# Reading a Binder Interface, Change by Change

The target is an HD domain-containing protein from Pseudomonadota; the sequence shown may be one domain of it.

Target sequence: MSLLAKLTDIYEGRATRAYGLTDVHQLAHALQSAELAAEAGESPALILAALLHDVGHMVHELGEDPARAGVDDRHEDLGADWLAQHFPRQVSEPVRLHVAAKRYLCATEPGYTELLSEDSIRSLALQGGPMSAEECTDFRTRPFVEEALRLRRYDDAAKDPNRQTRRFGEFMAAYGALFLRIAAPPLAV

Starting binder, 66 residues: HHHFNFEGYSPEQRERIAILASLALKMARMEIAQLKKEGKPENEKFIAEGEKLEAMLIQIIKDALA

Predicted structure:
């Protein structure tokens, strides 16, 4: 299905009717992640990356969460590849690296693994577990590694059911124009 | 009913705008559905605001893809 056909399905409402309870959880998680990034004073690109970091699950055809089915779906790669086709690297690459950032923190930060959610622990094992020392060294050389580490912190913190966030409409009123500038930067006058 | 003028935008920029608007539309619809499911009277204002955003995003997508 072409990108144009997928977008047409969305605005006619057909594709969005197929999302169930996981869509509601994903929205709350996405908003919490983006709000935490905004509260931390992150760039609009990283705030957008936080909002969209799980987009790989949204662009999948309907299916079960592959991590619960014992399969690493590589959603961060699928999401980042999709974002890179449409948005700058400042949006896509922190998303690409945010699972590697989890593996890195598991290897380098005492106590980090014990704070991960059940879903994050389950997926960690499928994703290769904590990084080796060689993997950590290589990871630290990657462009956008610092953004990915900060994004991972927001992702981890965005699993708090008691955290209040702005409603989506209020969030988009505050940041929507900045996100549009990322997608369609104005030409110099 | 709004119409957005994208004549000064490249095909790539129009596509990016439509994509962002489509993701925002999906999120707006999820929030509207959740607010309706909760059934609280105070949510009526927020549902109405969300439905206005939904309509605006639909129009943005149509005009960008025209």
């Amino acid at each position: 299905m072409s990108l144009l056909a997928k977008l047409t399905d969305i605005y006619e409402g057909r594709a969005t009717r197929a999302y169930g309870l996981t869509d509601v959880h994903q929205l709350a998680h996405a908003l919490q992640s983006a709000e935490l990034a905004a509260e931390a004073g992150e760039s609009p690109a990283l705030i957008l990356a936080a909002l969209l970091h799980d987009v790989g699950h949204m662009v999948h055809e309907l299916g079960e969460d592959p991590a619960r089915a014992g399969v690493d779906d590589r959603h961060e790669d699928l999401g980042a590849d999709w974002l890179a086709q449409h948005f700058p690297r400042q949006v896509s690459e922190p998303v690409r690296l945010h699972v590697a950032a989890k593996r890195y923190l598991c290897a380098t930060e005492p106590g980090y693994t014990e704070l991960l959610s059940e879903d994050s622990i389950r997926s960690l094992a499928l994703q290769g577990g904590p990084m080796s020392a060689e993997e950590c060294t290589d990871f630290r050389t990657r462009p956008f590694v610092e953004e990915a580490l900060r994004l991972r912190r927001y992702d981890d913190a965005a699993k708090d059911p008691n955290r209040q966030t702005r409603r989506f409409g209020e969030f988009m009123a505050a940041y929507g124009a900045l996100f549009l500038r990322i997608a369609a930067p104005p030409l110099a006058v | 009913h709004h119409h957005f003028n994208f004549e000064g935008y490249s095909p790539e920029q129009r596509e990016r705008i439509a994509i962002l608007a489509s993701l925002a539309l999906k999120m707006a619809r999820m929030e509207i559905a959740q607010l309706k499911k909760e059934g609280k009277p105070e949510n009526e204002k927020f549902i109405a605001e969300g439905e206005k955003l939904e309509a605006m995003l639909i129009q943005i997508i149509k005009d960008a893809l025209a």

Every structure and every binding effect described here comes out of a computation, and none has been measured.

## Around the target's F168 and R167

The first round makes three changes to the binder: S22→R/E31→K/L65→M. S22, in helix 1, only grazes the target's L7. E31, further along the same helix, packs against the target's R167 and F168, and its side chain hydrogen-bonds to the backbone of F168. L65, near the end of helix 2, rests on the target's L4. The trio underperforms the starting design in silico, so the start remains the incumbent. The model does not settle on a reliable pose, which leaves no new contacts to read. One plausible factor is charge: K31 would put a positive group beside the target's positive R167, where a negative one had been.

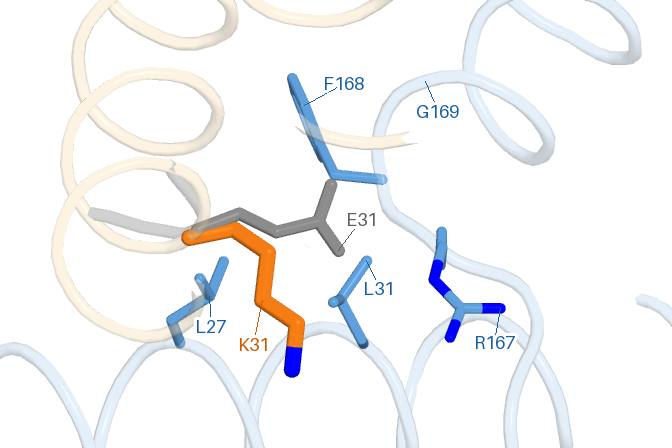
The binder change E31→K, laid onto the earlier design's pose, with the old side chain in gray, the new one in orange and the target's L27, L31, R167, F168 and G169 in blue. In every panel, a dashed line is a polar contact in that particular model; a bond that most other predictions lack is treated as absent in the text.

The second round returns to position 31 with L25→S/E31→I/F46→M/K62→D. In the incumbent, L25 of helix 1 and K62 of helix 2 both pack on the target's Y11, while E31 and F46 (helix 2) meet the target's R167, E31 also holding the F168 backbone. This set is expected to reduce affinity, and the incumbent stays. Again the binding pose is too uncertain to yield contacts. Isoleucine has neither a charge to offer R167 nor a side chain that can hydrogen-bond, which may contribute, though four changes made together cannot be told apart.

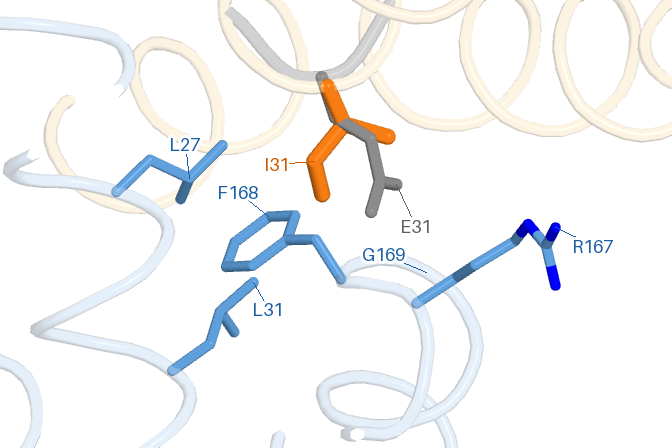
The binder change E31→I, laid onto the earlier design's pose, near the target's L27, L31, R167, F168 and G169.

## The start of helix 1 and the target's C-terminal loop

The next round combines Q13→M/A28→F/L65→W. Q13, early in helix 1, packs on the target's A184 and hydrogen-bonds through its side chain to the backbone of P185. A28, mid-helix, lies against the target's F168, and L65 still sits on L4. In silico, the triple change underperforms the incumbent, which is kept. No dependable placement emerges for the new side chains. Methionine cannot replace glutamine's hydrogen bond to P185, a likely cost, but the two larger aromatic residues arrive at the same time and could matter as much.

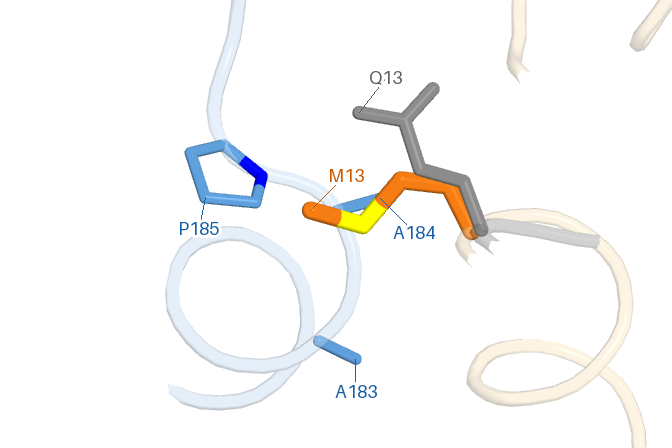
The binder change Q13→M, laid onto the earlier design's pose, beside the target's A183, A184 and P185.

Now come Y9→L/K26→P/I58→L/K62→R. Y9, in the loop before helix 1, packs on the target's A184. K26, in the middle of helix 1, packs on Y19 and M58 of the target. On helix 2, I58 lightly brushes the target's Y11 and K62 packs on it. The combination is expected to reduce affinity, so nothing carries forward. The complex is not modelled with confidence. Proline fits poorly inside a helix, so K26→P may well disturb the shape of helix 1 itself; the other three changes remain possible contributors.

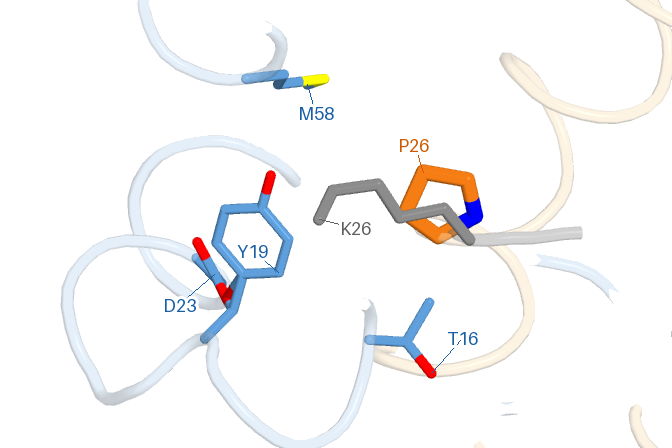
The binder change K26→P, laid onto the earlier design's pose, near the target's T16, Y19, D23 and M58.

The following round adds aromatic rings at four places: R16→F/A28→Y/E31→Y/I61→Y. R16, in the first turns of helix 1, packs on the target's H86 and A183, and its side chain hydrogen-bonds to the H86 backbone. A28 and E31 have the F168 contacts already described, and I61 of helix 2 packs on Y11. The set underperforms in silico and the incumbent holds its place. The prediction offers no trustworthy new interface. Phenylalanine at 16 has lost arginine's charge and its hydrogen bond, which probably hurts, yet the separate effects stay unknown.

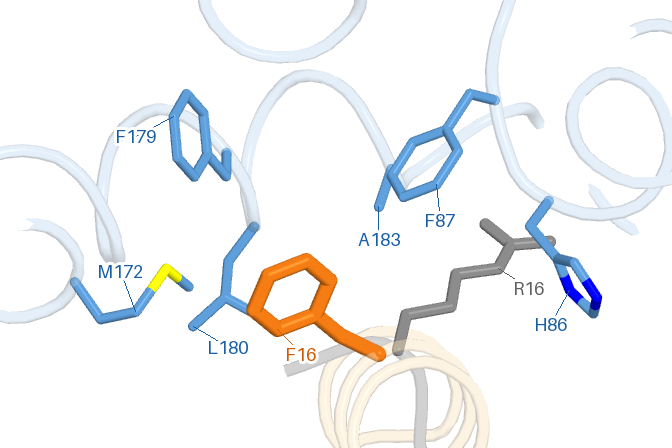
The binder change R16→F near the target's H86, F87, M172, F179, L180 and A183.

## The buried face of helix 1

The changes here are I17→V/M30→L/F46→Y. I17, in helix 1, packs on the target's L180 and A184; M30, on the same helix, packs on D23 and L27; F46, on helix 2, packs on R167. This trio outperforms the incumbent in silico, and all three changes carry forward. V17 keeps L180 but gives up A184, L30 keeps both of its partners, and Y46 stays on R167. Elsewhere, the binder's L23 picks up the target's M58 and L65 picks up L7. These small shifts do not clearly explain the gain, and no single change can claim it.

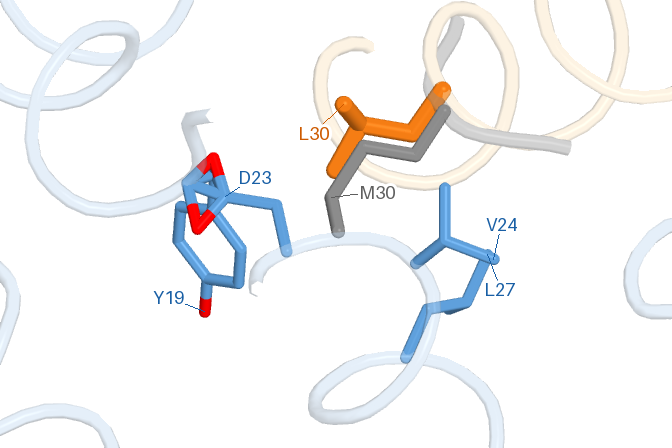
The binder change M30→L among the target's Y19, D23, V24 and L27.

Against this new incumbent, the next round makes L20→V/L23→F. Both leucines sit on the buried side of helix 1: L20 packs on the target's F87, F179 and L180, while L23 touches I10, L52, M58 and W82. The pair underperforms by a wide margin in silico and is dropped. With no confident placement of the binder, there are no replacement contacts to compare. Both new residues are still hydrophobic, so side-chain size is the likelier issue: valine is shorter than leucine and phenylalanine is bulkier.

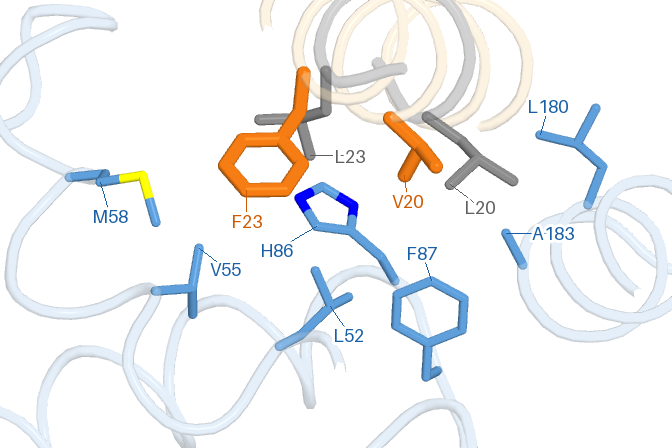
The binder changes L23→F and L20→V near the target's L52, V55, M58, H86, F87, L180 and A183.

One turn further along the helix is A24, which packs on the target's F168. It changes in F4→Y/A24→F, while F4, in the binder's N-terminal loop, has no steady contact with the target. The pair is expected to enhance affinity strongly, and both changes join the incumbent. F24 now reaches L48, L51, F168, M172 and F179 of the target, whereas Y4 still has no steady partner. A large aromatic side chain filling a greasy pocket is the probable source of the gain, though F4→Y was never tested alone.

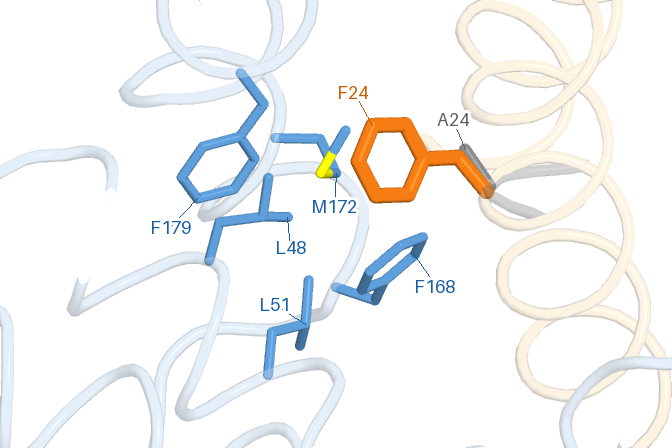
The binder change A24→F among the target's L48, L51, F168, M172 and F179.

Next come L20→R/R29→H/E31→M/I58→L. L20 now packs on the target's L48 as well as F87, F179 and L180. The side chain of R29, in helix 1, hydrogen-bonds to the backbone of I10 and Y11. E31 still packs on R167 and F168 and bonds to the backbones of F168 and G169, and I58 packs on Y11. The round falls far below the incumbent in silico, and none of it is kept. The modelled pose is unreliable. Placing charged arginine among so many hydrophobic residues is a likely penalty, alongside whatever the other three changes cost.

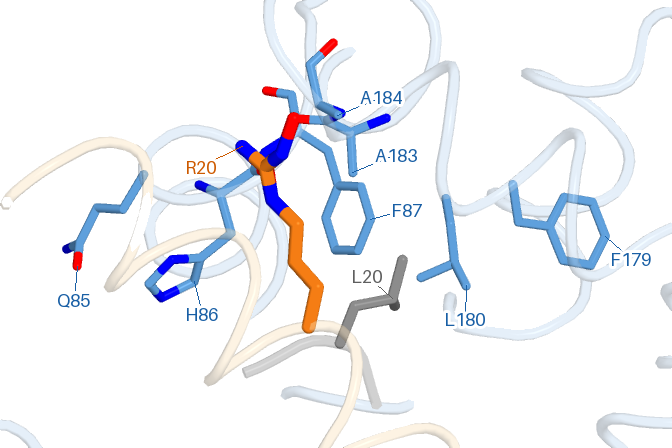
The binder change L20→R near the target's Q85, H86, F87, F179, L180, A183 and A184.

## Where helix 2 passes R167

This round tries E31→M/E44→K/Y46→E. E31 has the contacts just given, E44 of helix 2 has no steady contact, and Y46 packs on the target's R167. The trio is expected to reduce affinity, leaving the incumbent in place. Here the pose is readable. E46 does form a salt bridge with R167, but M31 keeps only its packing on F168, and F24 loses its own contact with F168. The new salt bridge may simply not repay the loss of E31's hydrogen bonds, though the changes are not separated.

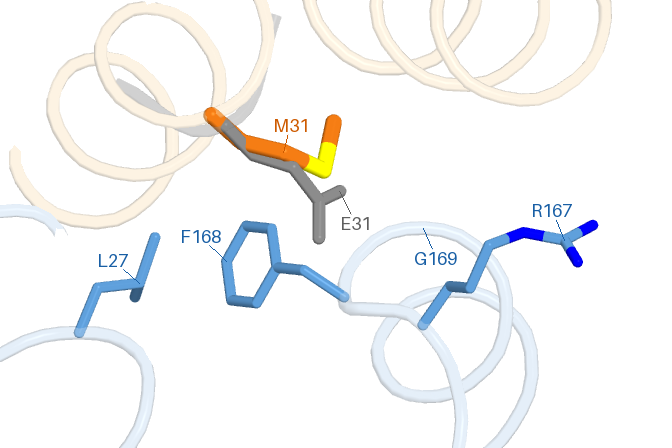
The binder change E31→M near the target's L27, R167, F168 and G169.

## Back to the core of helix 1

Position 24 returns in A18→V/F24→L/R29→K/L65→F. A18, in helix 1, barely meets the target's L7; F24 fills its pocket of five residues; R29 holds the I10 and Y11 backbones; L65 packs on L4 and L7. The result underperforms the incumbent heavily in silico, and the set is discarded. L24 retains only F168 and M172, K29 just grazes Y11, V18 packs on L7, and F65 keeps L7 but not L4. Leucine's smaller side chain probably leaves the pocket less well filled, while the loss of R29's hydrogen bonds may add to the damage.

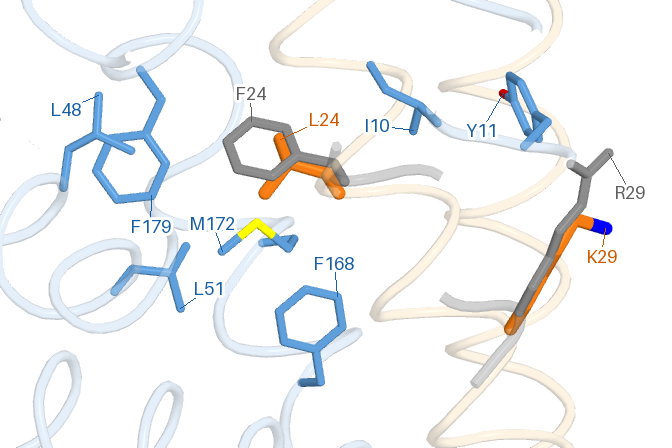
The binder changes F24→L and R29→K near the target's I10, Y11, L48, L51, F168, M172 and F179.

The next changes are I19→L/L30→M. I19, on helix 1, packs on the target's L3, W82 and H86; L30 packs on D23, V24 and L27. The pair performs about level with the incumbent in silico, which therefore stays. L19 adds contacts with L7 and E64, while M30 gives up V24 and L27 and gains Y19. Gains and losses may roughly cancel, as all four side chains are hydrophobic and similar in size.

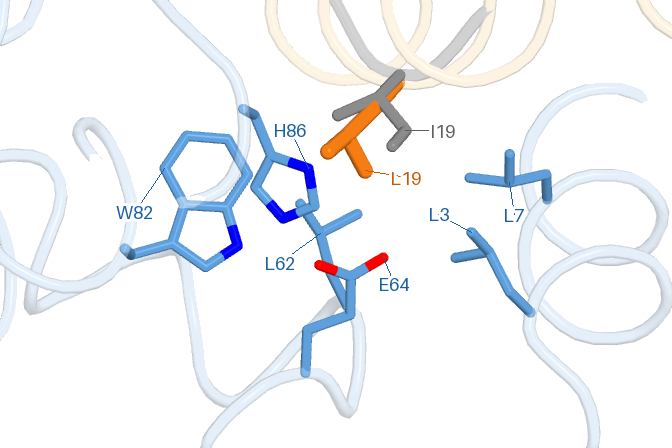
The binder change I19→L near the target's L3, L7, L62, E64, W82 and H86.

Then A18→I/L20→W are tried together. A18 still barely touches L7, and L20 still sits among L48, F87, F179 and L180. The pair is expected to reduce affinity greatly, so the incumbent is unchanged. W20 packs on F87, L180 and A183 but loses L48 and F179, and I18 finds no steady contact. Tryptophan is probably too large for the space leucine occupies, with I18 a possible second cause.

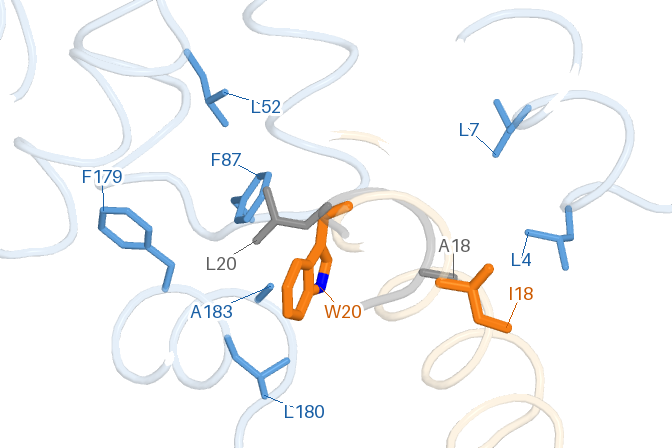
The binder changes L20→W and A18→I near the target's L4, L7, L52, F87, F179, L180 and A183.

## The edge beside G169

Four changes fall mostly at the rim: G8→N/L35→M/E49→A/G50→D. G8, in the N-terminal loop, grazes the target's L187; L35, near the end of helix 1, grazes R167; E49, early in helix 2, grazes E170; its neighbor G50 has no steady contact. The set outperforms the incumbent in silico, and all four changes carry forward. A49 now packs on G169 and D50's side chain hydrogen-bonds to the G169 backbone, while N8 and M35 still touch only lightly. D50's new polar contact is a reasonable candidate for the gain, but the four are not tested apart.

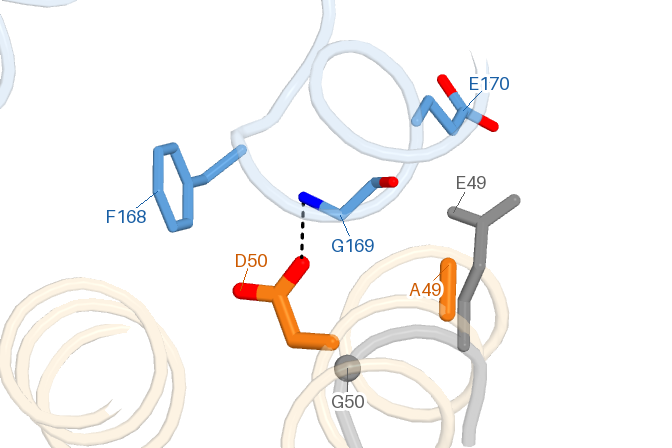
The binder changes E49→A and G50→D beside the target's F168, G169 and E170.

The round after that makes L30→M/M35→Y. L30 packs on D23, V24 and L27, and M35 barely reaches R167. The pair underperforms in silico and is not adopted. M30 swaps V24 for Y19, and Y35 makes no firmer contact than M35 did. Losses also appear elsewhere: R16's hydrogen bond to the A183 backbone, Y46's packing on E170 and D50's bond to G169. Those losses may account for the drop, although why these two changes should cause them is unclear.

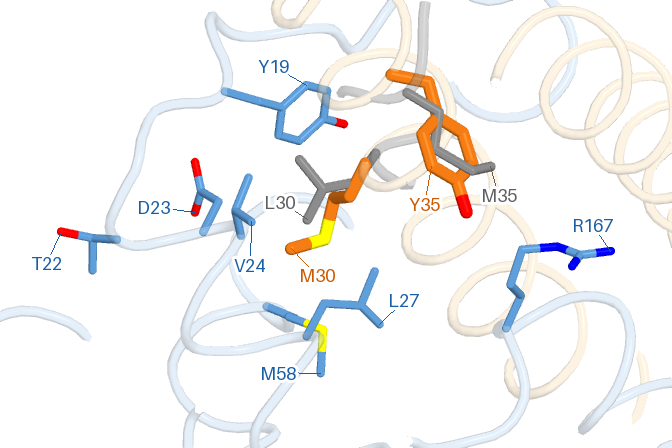
The binder changes L30→M and M35→Y near the target's Y19, T22, D23, V24, L27, M58 and R167.

## The design that remains

The incumbent from the G8→N/L35→M/E49→A/G50→D round is the overall best. It also carries I17→V/M30→L/F46→Y and F4→Y/A24→F, and its predicted affinity is far better than the start's.

Final binder sequence: HHHYNFENYSPEQRERVAILASLFLKMARLEIAQMKKEGKPENEKYIAADEKLEAMLIQIIKDALA

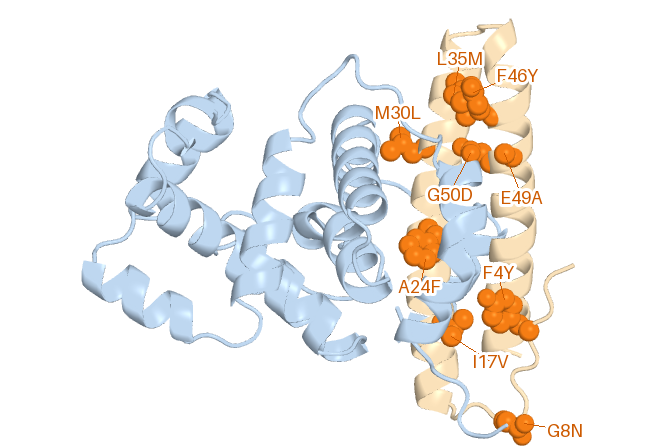
The whole final complex, with the target in pale blue, the binder in pale orange and the side chains that differ from the start as orange spheres.

## What this target wants from a binder

The predictions favor a hydrophobic stripe along helix 1, fitted closely to the target. Position 24 is the clearest case: phenylalanine suits the pocket formed by L48, L51, F168, M172 and F179, and both smaller residues seen there, alanine and leucine, belong to weaker predicted designs. Position 20 appears to want leucine, since valine, arginine and tryptophan all appear in sets that fall far behind. Leucine also looks sensible at 23, on thinner evidence. Position 30 tolerates either leucine or methionine, with no firm preference shown.

Around that stripe, polar side chains matter for reaching the target's backbone. Keeping E31 near R167 and F168 is favored: lysine, isoleucine, tyrosine and methionine all come in losing sets. R29 is worth keeping for I10 and Y11, as are Q13 for P185 and R16 near H86 and A183, and D50 looks useful beside G169. Each of these lessons rests on changes made in company, so each keeps some doubt.

The predictions advise against proline within helix 1, charge in the pocket around L20, and extra bulk at positions 18 and 28, where every larger residue tried sits in a losing set. At the end of helix 2, leucine at 65 is the safe choice, because methionine, tryptophan and phenylalanine never appear in a winning one.